Researcher: The target is a ubiquitin-like domain-containing protein from Bacillota, possibly just one domain of it.

Target sequence: MILVDVEVPVMGKTYDVQIDETVPVKEIAGQIRDMICLQEQCGILGGQENLTLWDVQRQQCLMGEHTAKEYEITTGTRLMLV

Starting design, a 74-residue minibinder: GRRRERARAFAERLIANFRGMVEAGLRAARRHPDRAKLINRESYVRILREEGASEESVEEISSLAREYERRLAQ

Modelled complex:
Amino acid sequence: MILVDVEVPVMGKTYDVQIDETVPVKEIAGQIRDMICLQEQCGILGGQENLTLWDVQRQQCLMGEHTAKEYEITTGTRLMLV
Amino acid sequence: GRRRERARAFAERLIANFRGMVEAGLRAARRHPDRAKLINRESYVRILREEGASEESVEEISSLAREYERRLAQ
Repeated sequence: MILVDVEVPVMGKTYDVQIDETVPVKEIAGQIRDMICLQEQCGILGGQENLTLWDVQRQQCLMGEHTAKEYEITTGTRLMLV
Repeated sequence: GRRRERARAFAERLIANFRGMVEAGLRAARRHPDRAKLINRESYVRILREEGASEESVEEISSLAREYERRLAQ
């Protein structure tokens, strides 16, 4: 488990999220989307089902079949859900 | 090079995401005009500038925001 910062531009917020770095990125992205939609009661984010995770500093899209560990993502990494 | 290509892909993804938000917002406003919501462009512009995107990319966000506001006023 690692603690990452997830920027979500649609919401105008950054979320501190605990993730399992051994789980595929596409599952992590879905879990984050679902958590935010429940917490914020937002329809716009829920309607964007093909959201992707990006490493902001590397400007790198995280391929959904790979894990965060494979991308050297650690506690404090800045991610973006878009 | 690869660095420039990554920066362009990053900016294009942000713009595509913002466009999708505008389109979803317009669809929602057609169903419930009294519930039309402001869209948050500040985060998109901030991230684009922090990550070295061109001012053309920032202007595209602003243009989409103006189009959204114009259509809401119809």

Where does the binder sit?

Modeller: On a largely hydrophobic target surface formed by P9, V10, W54, V56, M80 and V82, alongside the polar E7, Q59 and R78. The binder's first helix contributes F10, R13, L14, N17 and M21, and its second contributes S43, Y44, R46, I47, E50 and E51. However plausible, these structures and binding effects are computed, not measured.

Researcher: Let's call the best design so far the reference, and make each replacement in that binder. I'm worried N17->S might wreck binding. Should I be?

Modeller: Binding is predicted to worsen, so N17 stays. Serine trades asparagine's packing against target V82 for a hydrogen bond to its backbone. The binder shifts, and its R13 loses both its own bond to that backbone and its contact with target W54.

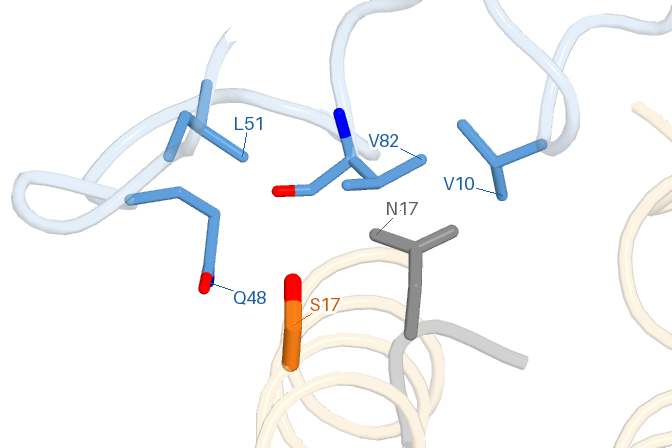
N17->S, with the old side chain gray, the new one orange, and target V10, Q48, L51 and V82 blue. These views use one predicted model apiece and draw its polar contacts as dashes; the text counts only contacts that most of the models share.

Researcher: Does R13->E make the association less stable?

Modeller: Yes, far less stable in the prediction. Binder R13 lies against target W54 and V82 and hydrogen-bonds to the latter's backbone. Glutamate reverses the charge and cannot donate that bond, which may explain why the variant has no reliable placement.

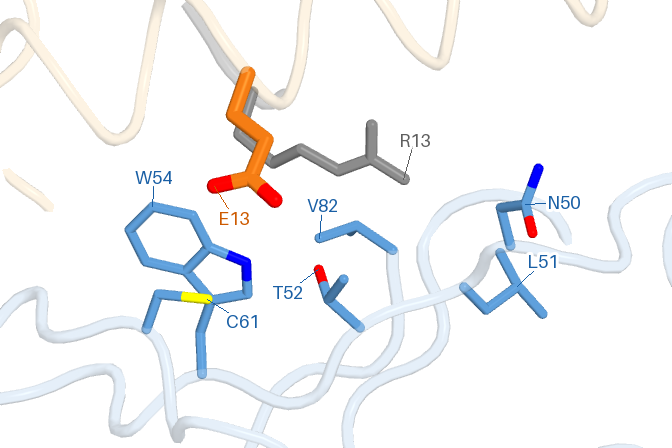
R13->E, overlaid on the reference pose, with target N50, T52, W54 and V82.

Researcher: Does the I39->L variant bind more tightly than the reference?

Modeller: Yes, it is predicted to, and it becomes the reference. Isoleucine in this binder loop has no lasting target contact, whereas leucine grazes target V10 and I44. Binder A24 also gains contact with target I44, so the different branching may improve the hydrophobic fit.

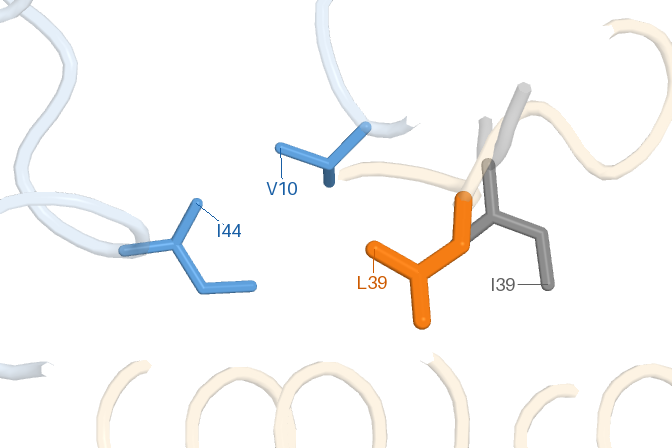
I39->L with target V10 and I44.

Researcher: I'd welcome your opinion on whether I47->A pushes affinity up or down.

Modeller: Down, by prediction. In the binder's second helix, I47 rests against target E7, P9 and M80, while the shorter alanine reaches only M80. Binder A7 and F10 also lose their contacts with target Q59, and gains elsewhere apparently don't compensate.

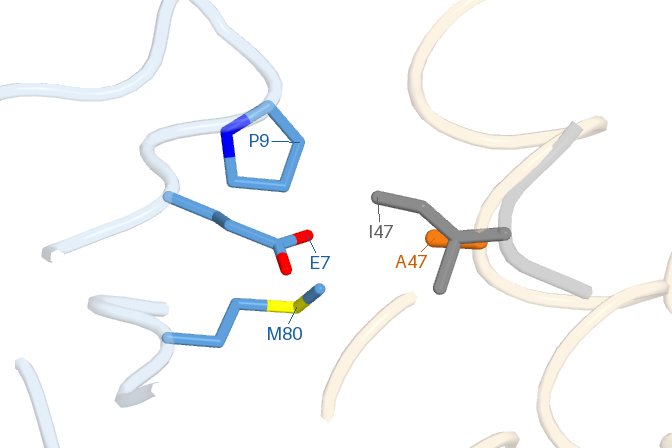
I47->A with target E7, P9 and M80.

Researcher: Should I worry that F10->L with S43->L might wreck binding?

Modeller: Yes, predicted binding is far worse. Binder F10 ordinarily meets target W54, Q59 and M80, and binder S43 meets target P9, but this variant cannot be placed with confidence. Losing the aromatic ring or enlarging the serine could each be responsible.

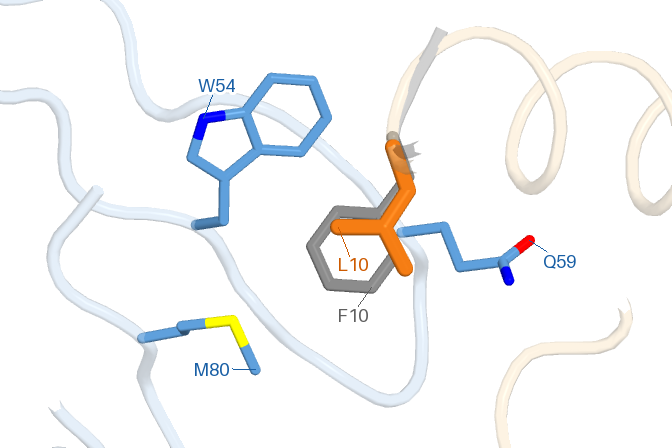
F10->L, overlaid on the reference pose, with target W54, Q59 and M80.

Researcher: Does R6->S destabilize the association?

Modeller: Yes, the modelled association is less stable. From the binder's first helix, R6 hydrogen-bonds to the backbone of target R58, while serine makes no consistent contact. The binder shifts and its F10 leaves target Q59 and M80, suggesting the long arginine helps position this helix.

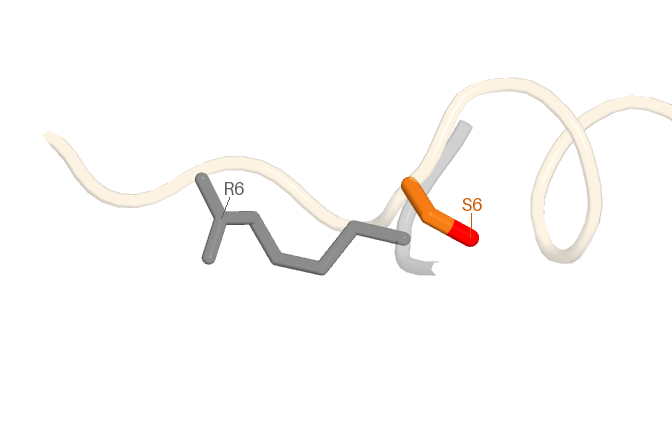
R6->S, with the old binder overlaid on the new pose and no target residue close enough to draw.

Researcher: Does the S43->H variant hold the target more tightly than the reference?

Modeller: No, far less tightly, as computed. Histidine keeps serine's contact with target P9 and extends to target G12 and K13, while binder A24 loses target I44. The ring touches more residues, but may be too bulky to let the second helix settle.

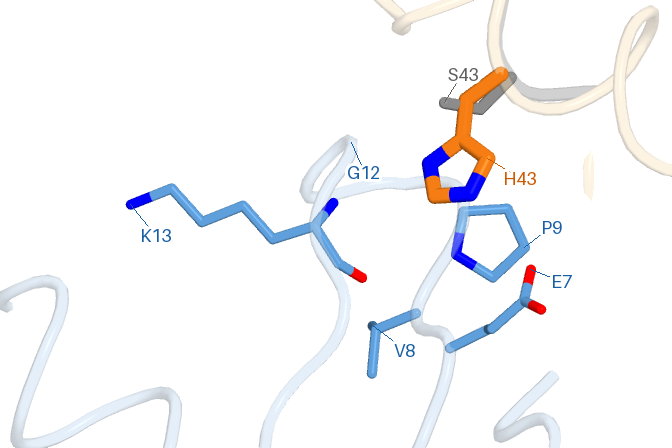
S43->H with target P9, G12 and K13.

Researcher: With binder L39 now in place, would you say R13->E pushes affinity up or down?

Modeller: Predicted affinity again falls sharply. Arginine's contacts with target W54 and V82 give way to an uncertain placement. V82 ends the target chain shown, so its terminal carboxylate may repel glutamate.

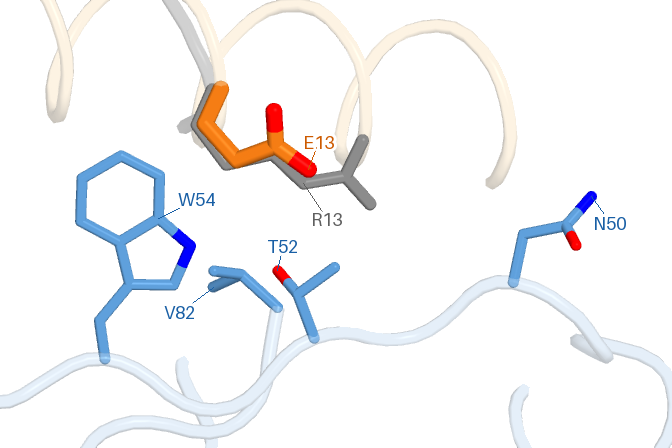
R13->E, overlaid on the reference pose, with target N50, T52, W54 and V82.

Researcher: I'm worried I47->L might ruin binding. Should I be?

Modeller: Yes, binding is predicted to worsen greatly. Leucine retains target P9 and M80 but loses E7, and binder R6, A7 and F10 lose contacts with target R58 and Q59. Merely moving a side-chain branch seems to disturb the neighbouring helix.

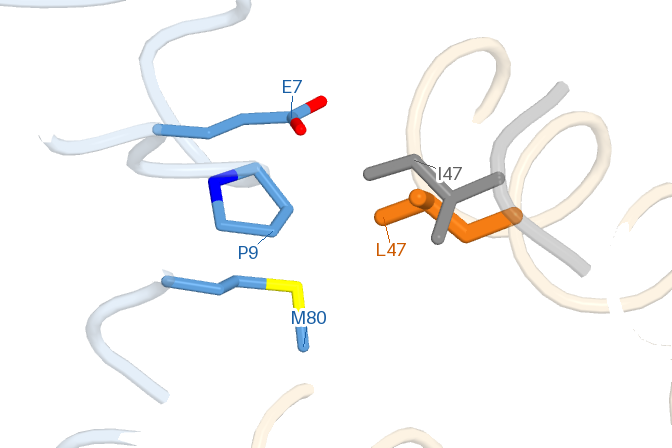
I47->L with target E7, P9 and M80.

Researcher: Do R13->Y and I47->S together make the complex less stable?

Modeller: Yes, it is expected to be much less stable, and no dependable arrangement emerges. The binder gives up both the arginine bonded to target V82 and the isoleucine covering target E7, P9 and M80. Their separate costs are unknown.

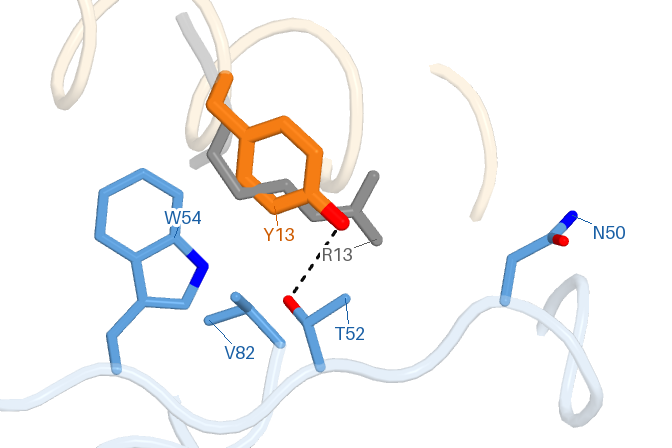
R13->Y with target N50, T52, W54 and V82.

Researcher: Does the variant with M21->E and E51->I bind more tightly than the reference?

Modeller: Yes, predicted binding is tighter, and both replacements join the reference. Binder E21 keeps methionine's contact with target V10 but loses I44 and Q48. Binder I51 keeps the backbone hydrogen bond to target Q59, though glutamate's side-chain bond goes. A hydrogen bond to target V10's backbone now comes from binder N40 instead of Y44. These contacts don't readily explain the gain or assign it to either replacement.

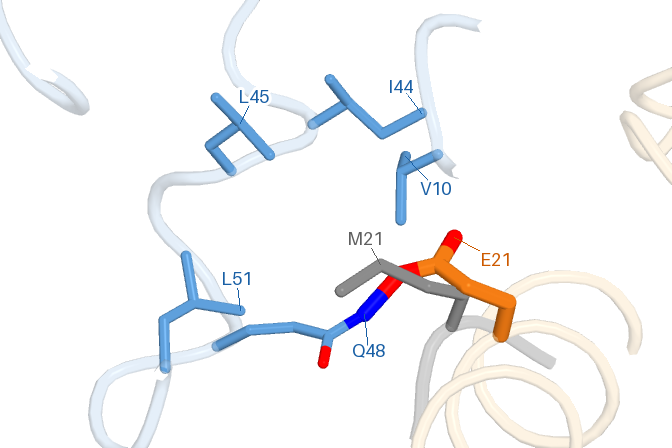
M21->E with target V10, I44 and Q48.

Researcher: In your view, does R8->K with A24->R move affinity up or down?

Modeller: Neither direction, the predictions suggest, so the reference stands. Both lie in the binder's first helix. Position 8 stays positive and makes no lasting target contact, while R24 adds a contact with target G46 to no evident benefit.

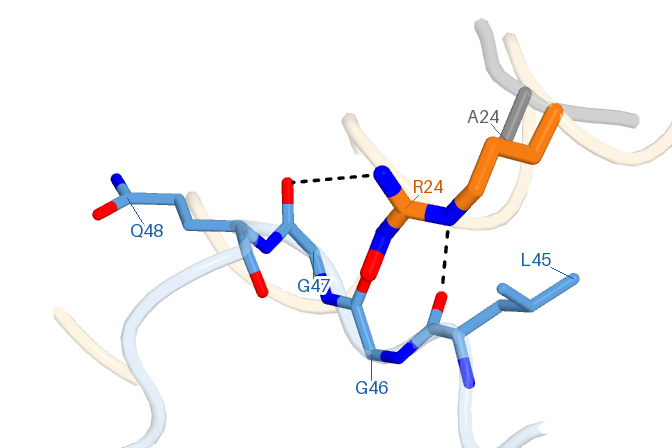
A24->R with target L45, G46, G47 and Q48.

Researcher: Should I be concerned that H32->N might wreck binding?

Modeller: No, it seems to leave predicted binding alone, and H32 stays. Neither side chain in this binder loop engages the target consistently, which probably explains the tolerance.

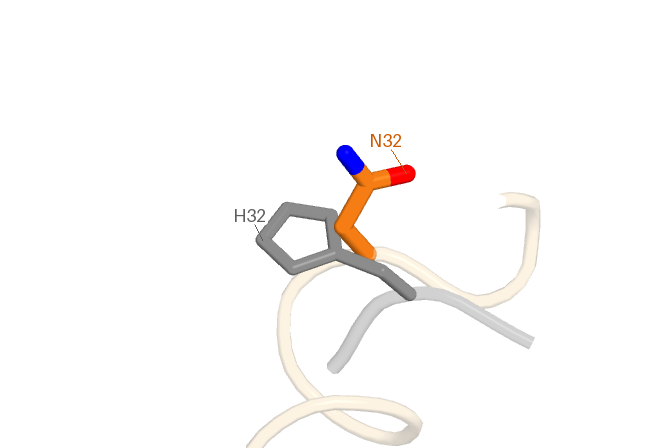
H32->N, with no target residue close enough to draw.

Researcher: Does E21->W with S43->F make the association less stable?

Modeller: Yes, computed stability drops steeply. Binder W21 reaches beyond target V10 to I44, L45 and Q48. Where serine only brushes target P9 and G12, binder F43 presses on both, plus target E7 and K13, and binder I47 loses E7. Crowding at position 43 would fit the histidine result, though tryptophan may contribute.

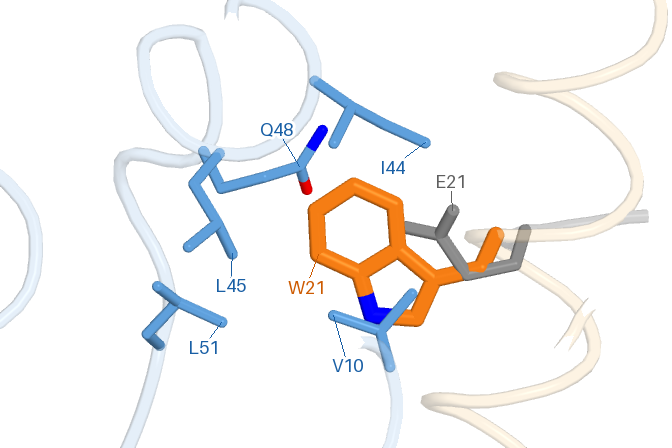
E21->W with target V10, I44, L45 and Q48.

Researcher: Does the S62->R variant bind more tightly than the reference?

Modeller: No, about as tightly in the prediction, so it isn't kept. The position is in the binder's third helix, where neither serine nor the longer, charged arginine maintains contact with the target.

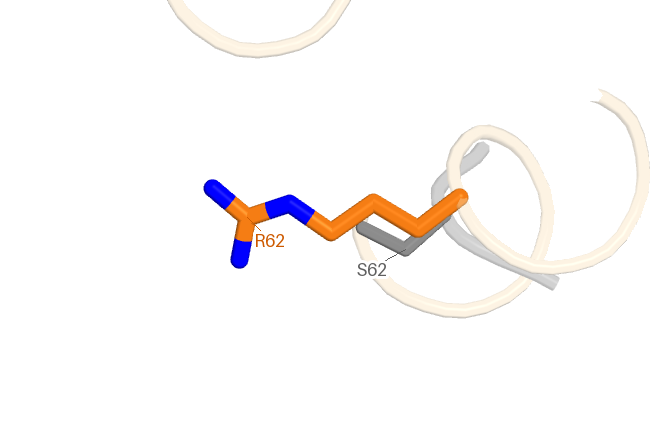
S62->R, with no target residue near enough to show.

Researcher: I'd welcome your opinion on which way F10->L with N17->R pushes affinity.

Modeller: Down, as modelled. Binder L10 keeps target W54 but loses V56, Q59 and M80. Binder R17 retains target V82, adds V10 and L51, and hydrogen-bonds to the target backbone at E49, N50 and V82. Lost aromatic packing may outweigh those additions, or arginine may itself be unhelpful.

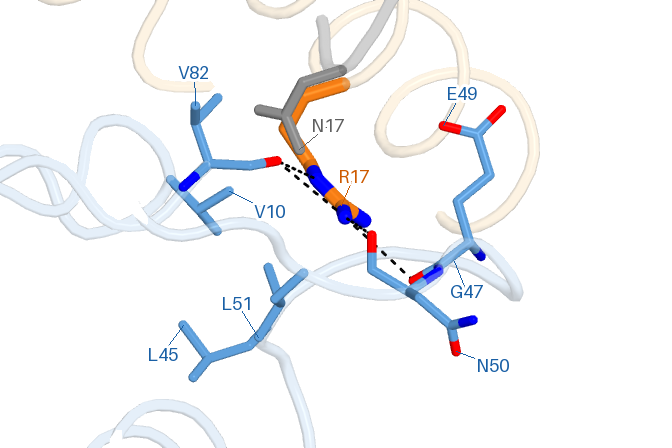
N17->R with target V10, E49, N50, L51 and V82.

Researcher: I'm worried R6->Q with N17->R might spoil binding. Should I be?

Modeller: Yes, a large loss is predicted. Binder R6 rests on target Q59, whereas glutamine only skims R58 and Q59. Binder R17 adds packing against target V10 and hydrogen bonds to Q48 and V82's backbone, but binder F10 loses target V56. Either replacement could be responsible.

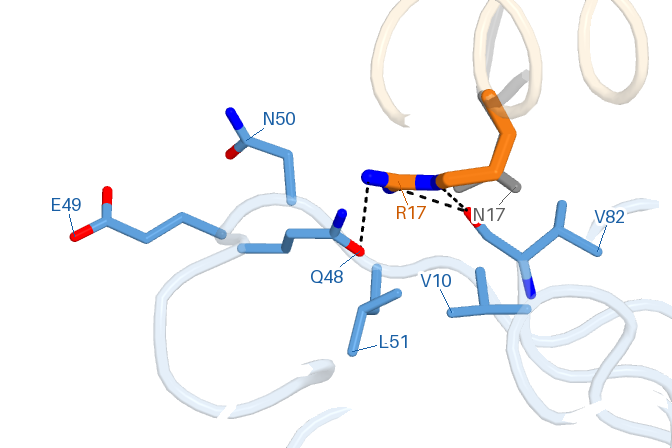
N17->R with target V10, Q48 and V82.

Researcher: Do L38->G and I47->A make the association less stable?

Modeller: No, it is predicted to become more stable, and both enter the reference. Binder loop position 38 has no lasting target contact before or after. Alanine again keeps target M80 while losing E7 and P9, and binder R46 loses its salt bridge to target E7. However, binder L14 gains target M80, binder E50 gains target V56, and binder S43 hydrogen-bonds to target P9's backbone.

Alanine alone was unfavorable earlier. A more flexible glycine loop, or the intervening replacements at binder positions 21 and 51, might let the helices settle differently around it.

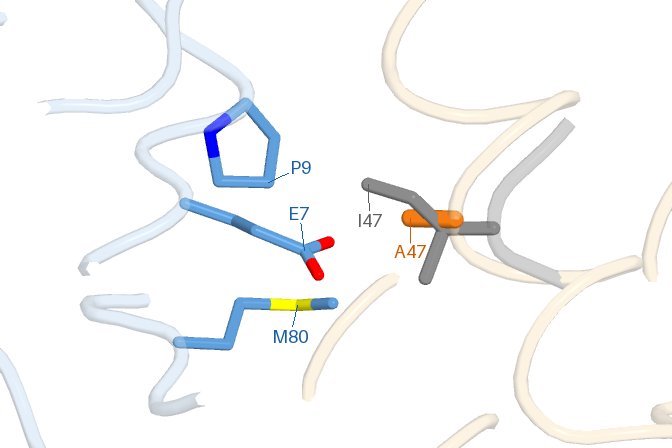
I47->A with target E7, P9 and M80.

Researcher: Does the variant with R13->L and E21->F bind more tightly than the reference?

Modeller: No, predicted binding is far weaker. Leucine still touches target W54 and V82 but loses arginine's hydrogen bonds to target T52 and the N50 and V82 backbones. Phenylalanine meets target V10, I44, L45 and Q48 but loses the bonds glutamate now makes to target Q48 and G47's backbone. Hydrophobic contact apparently cannot replace this polar network, though neither replacement is isolated.

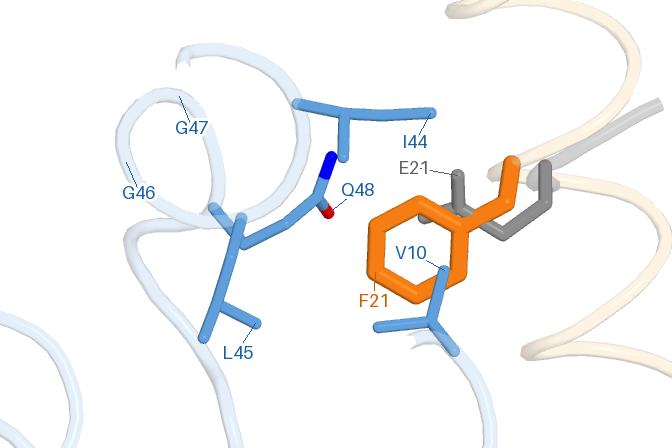
E21->F with target V10, I44, L45, G47 and Q48.

Researcher: Which design is best overall?

Modeller: The one carrying M21->E, L38->G, I39->L, I47->A and E51->I. It is predicted to be far better than the start, with a confidently modelled interface.

Final sequence: GRRRERARAFAERLIANFRGEVEAGLRAARRHPDRAKGLNRESYVRALREIGASEESVEEISSLAREYERRLAQ

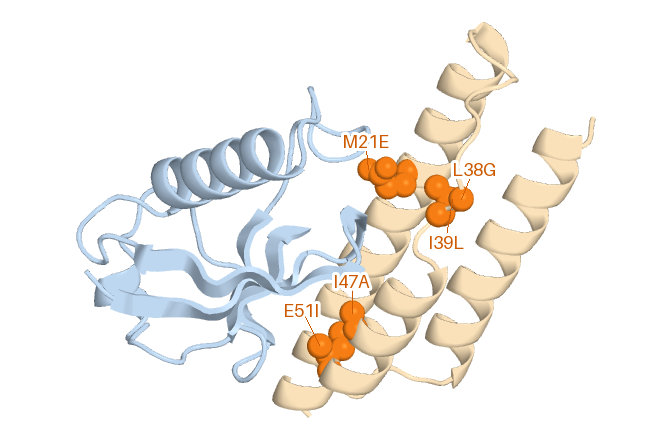
The final complex, with the target pale blue, the binder pale orange, and side chains that differ from the start as orange spheres.

Researcher: What does this target want from a binder?

Modeller: In the binder's first helix, the predictions favor R13, which combines packing against target W54 and V82 with hydrogen-bond donation. They also favor the long R6 beside target Q59 and the modest, polar N17 against target V82. Aromatic F10 spans target W54, V56, Q59 and M80, and binder E21 bonds to target G47 and Q48, though support for both comes from paired replacements. Binder L14 and Y44 supply further packing around target P9, but are never varied.

In the second helix, the predictions favor a small serine at 43 against target P9. Position 47, over target M80, depends on context: isoleucine beats alanine and leucine as single replacements, yet the best design has alanine together with loop G38. In that binder loop, leucine is favored over isoleucine at 39.

The changes to avoid in the binder are removing R13, shortening R6 or F10, putting serine or arginine at 17, and adding bulk at 43. Touching more of the target does not by itself improve predicted binding, particularly when existing contacts are lost in exchange.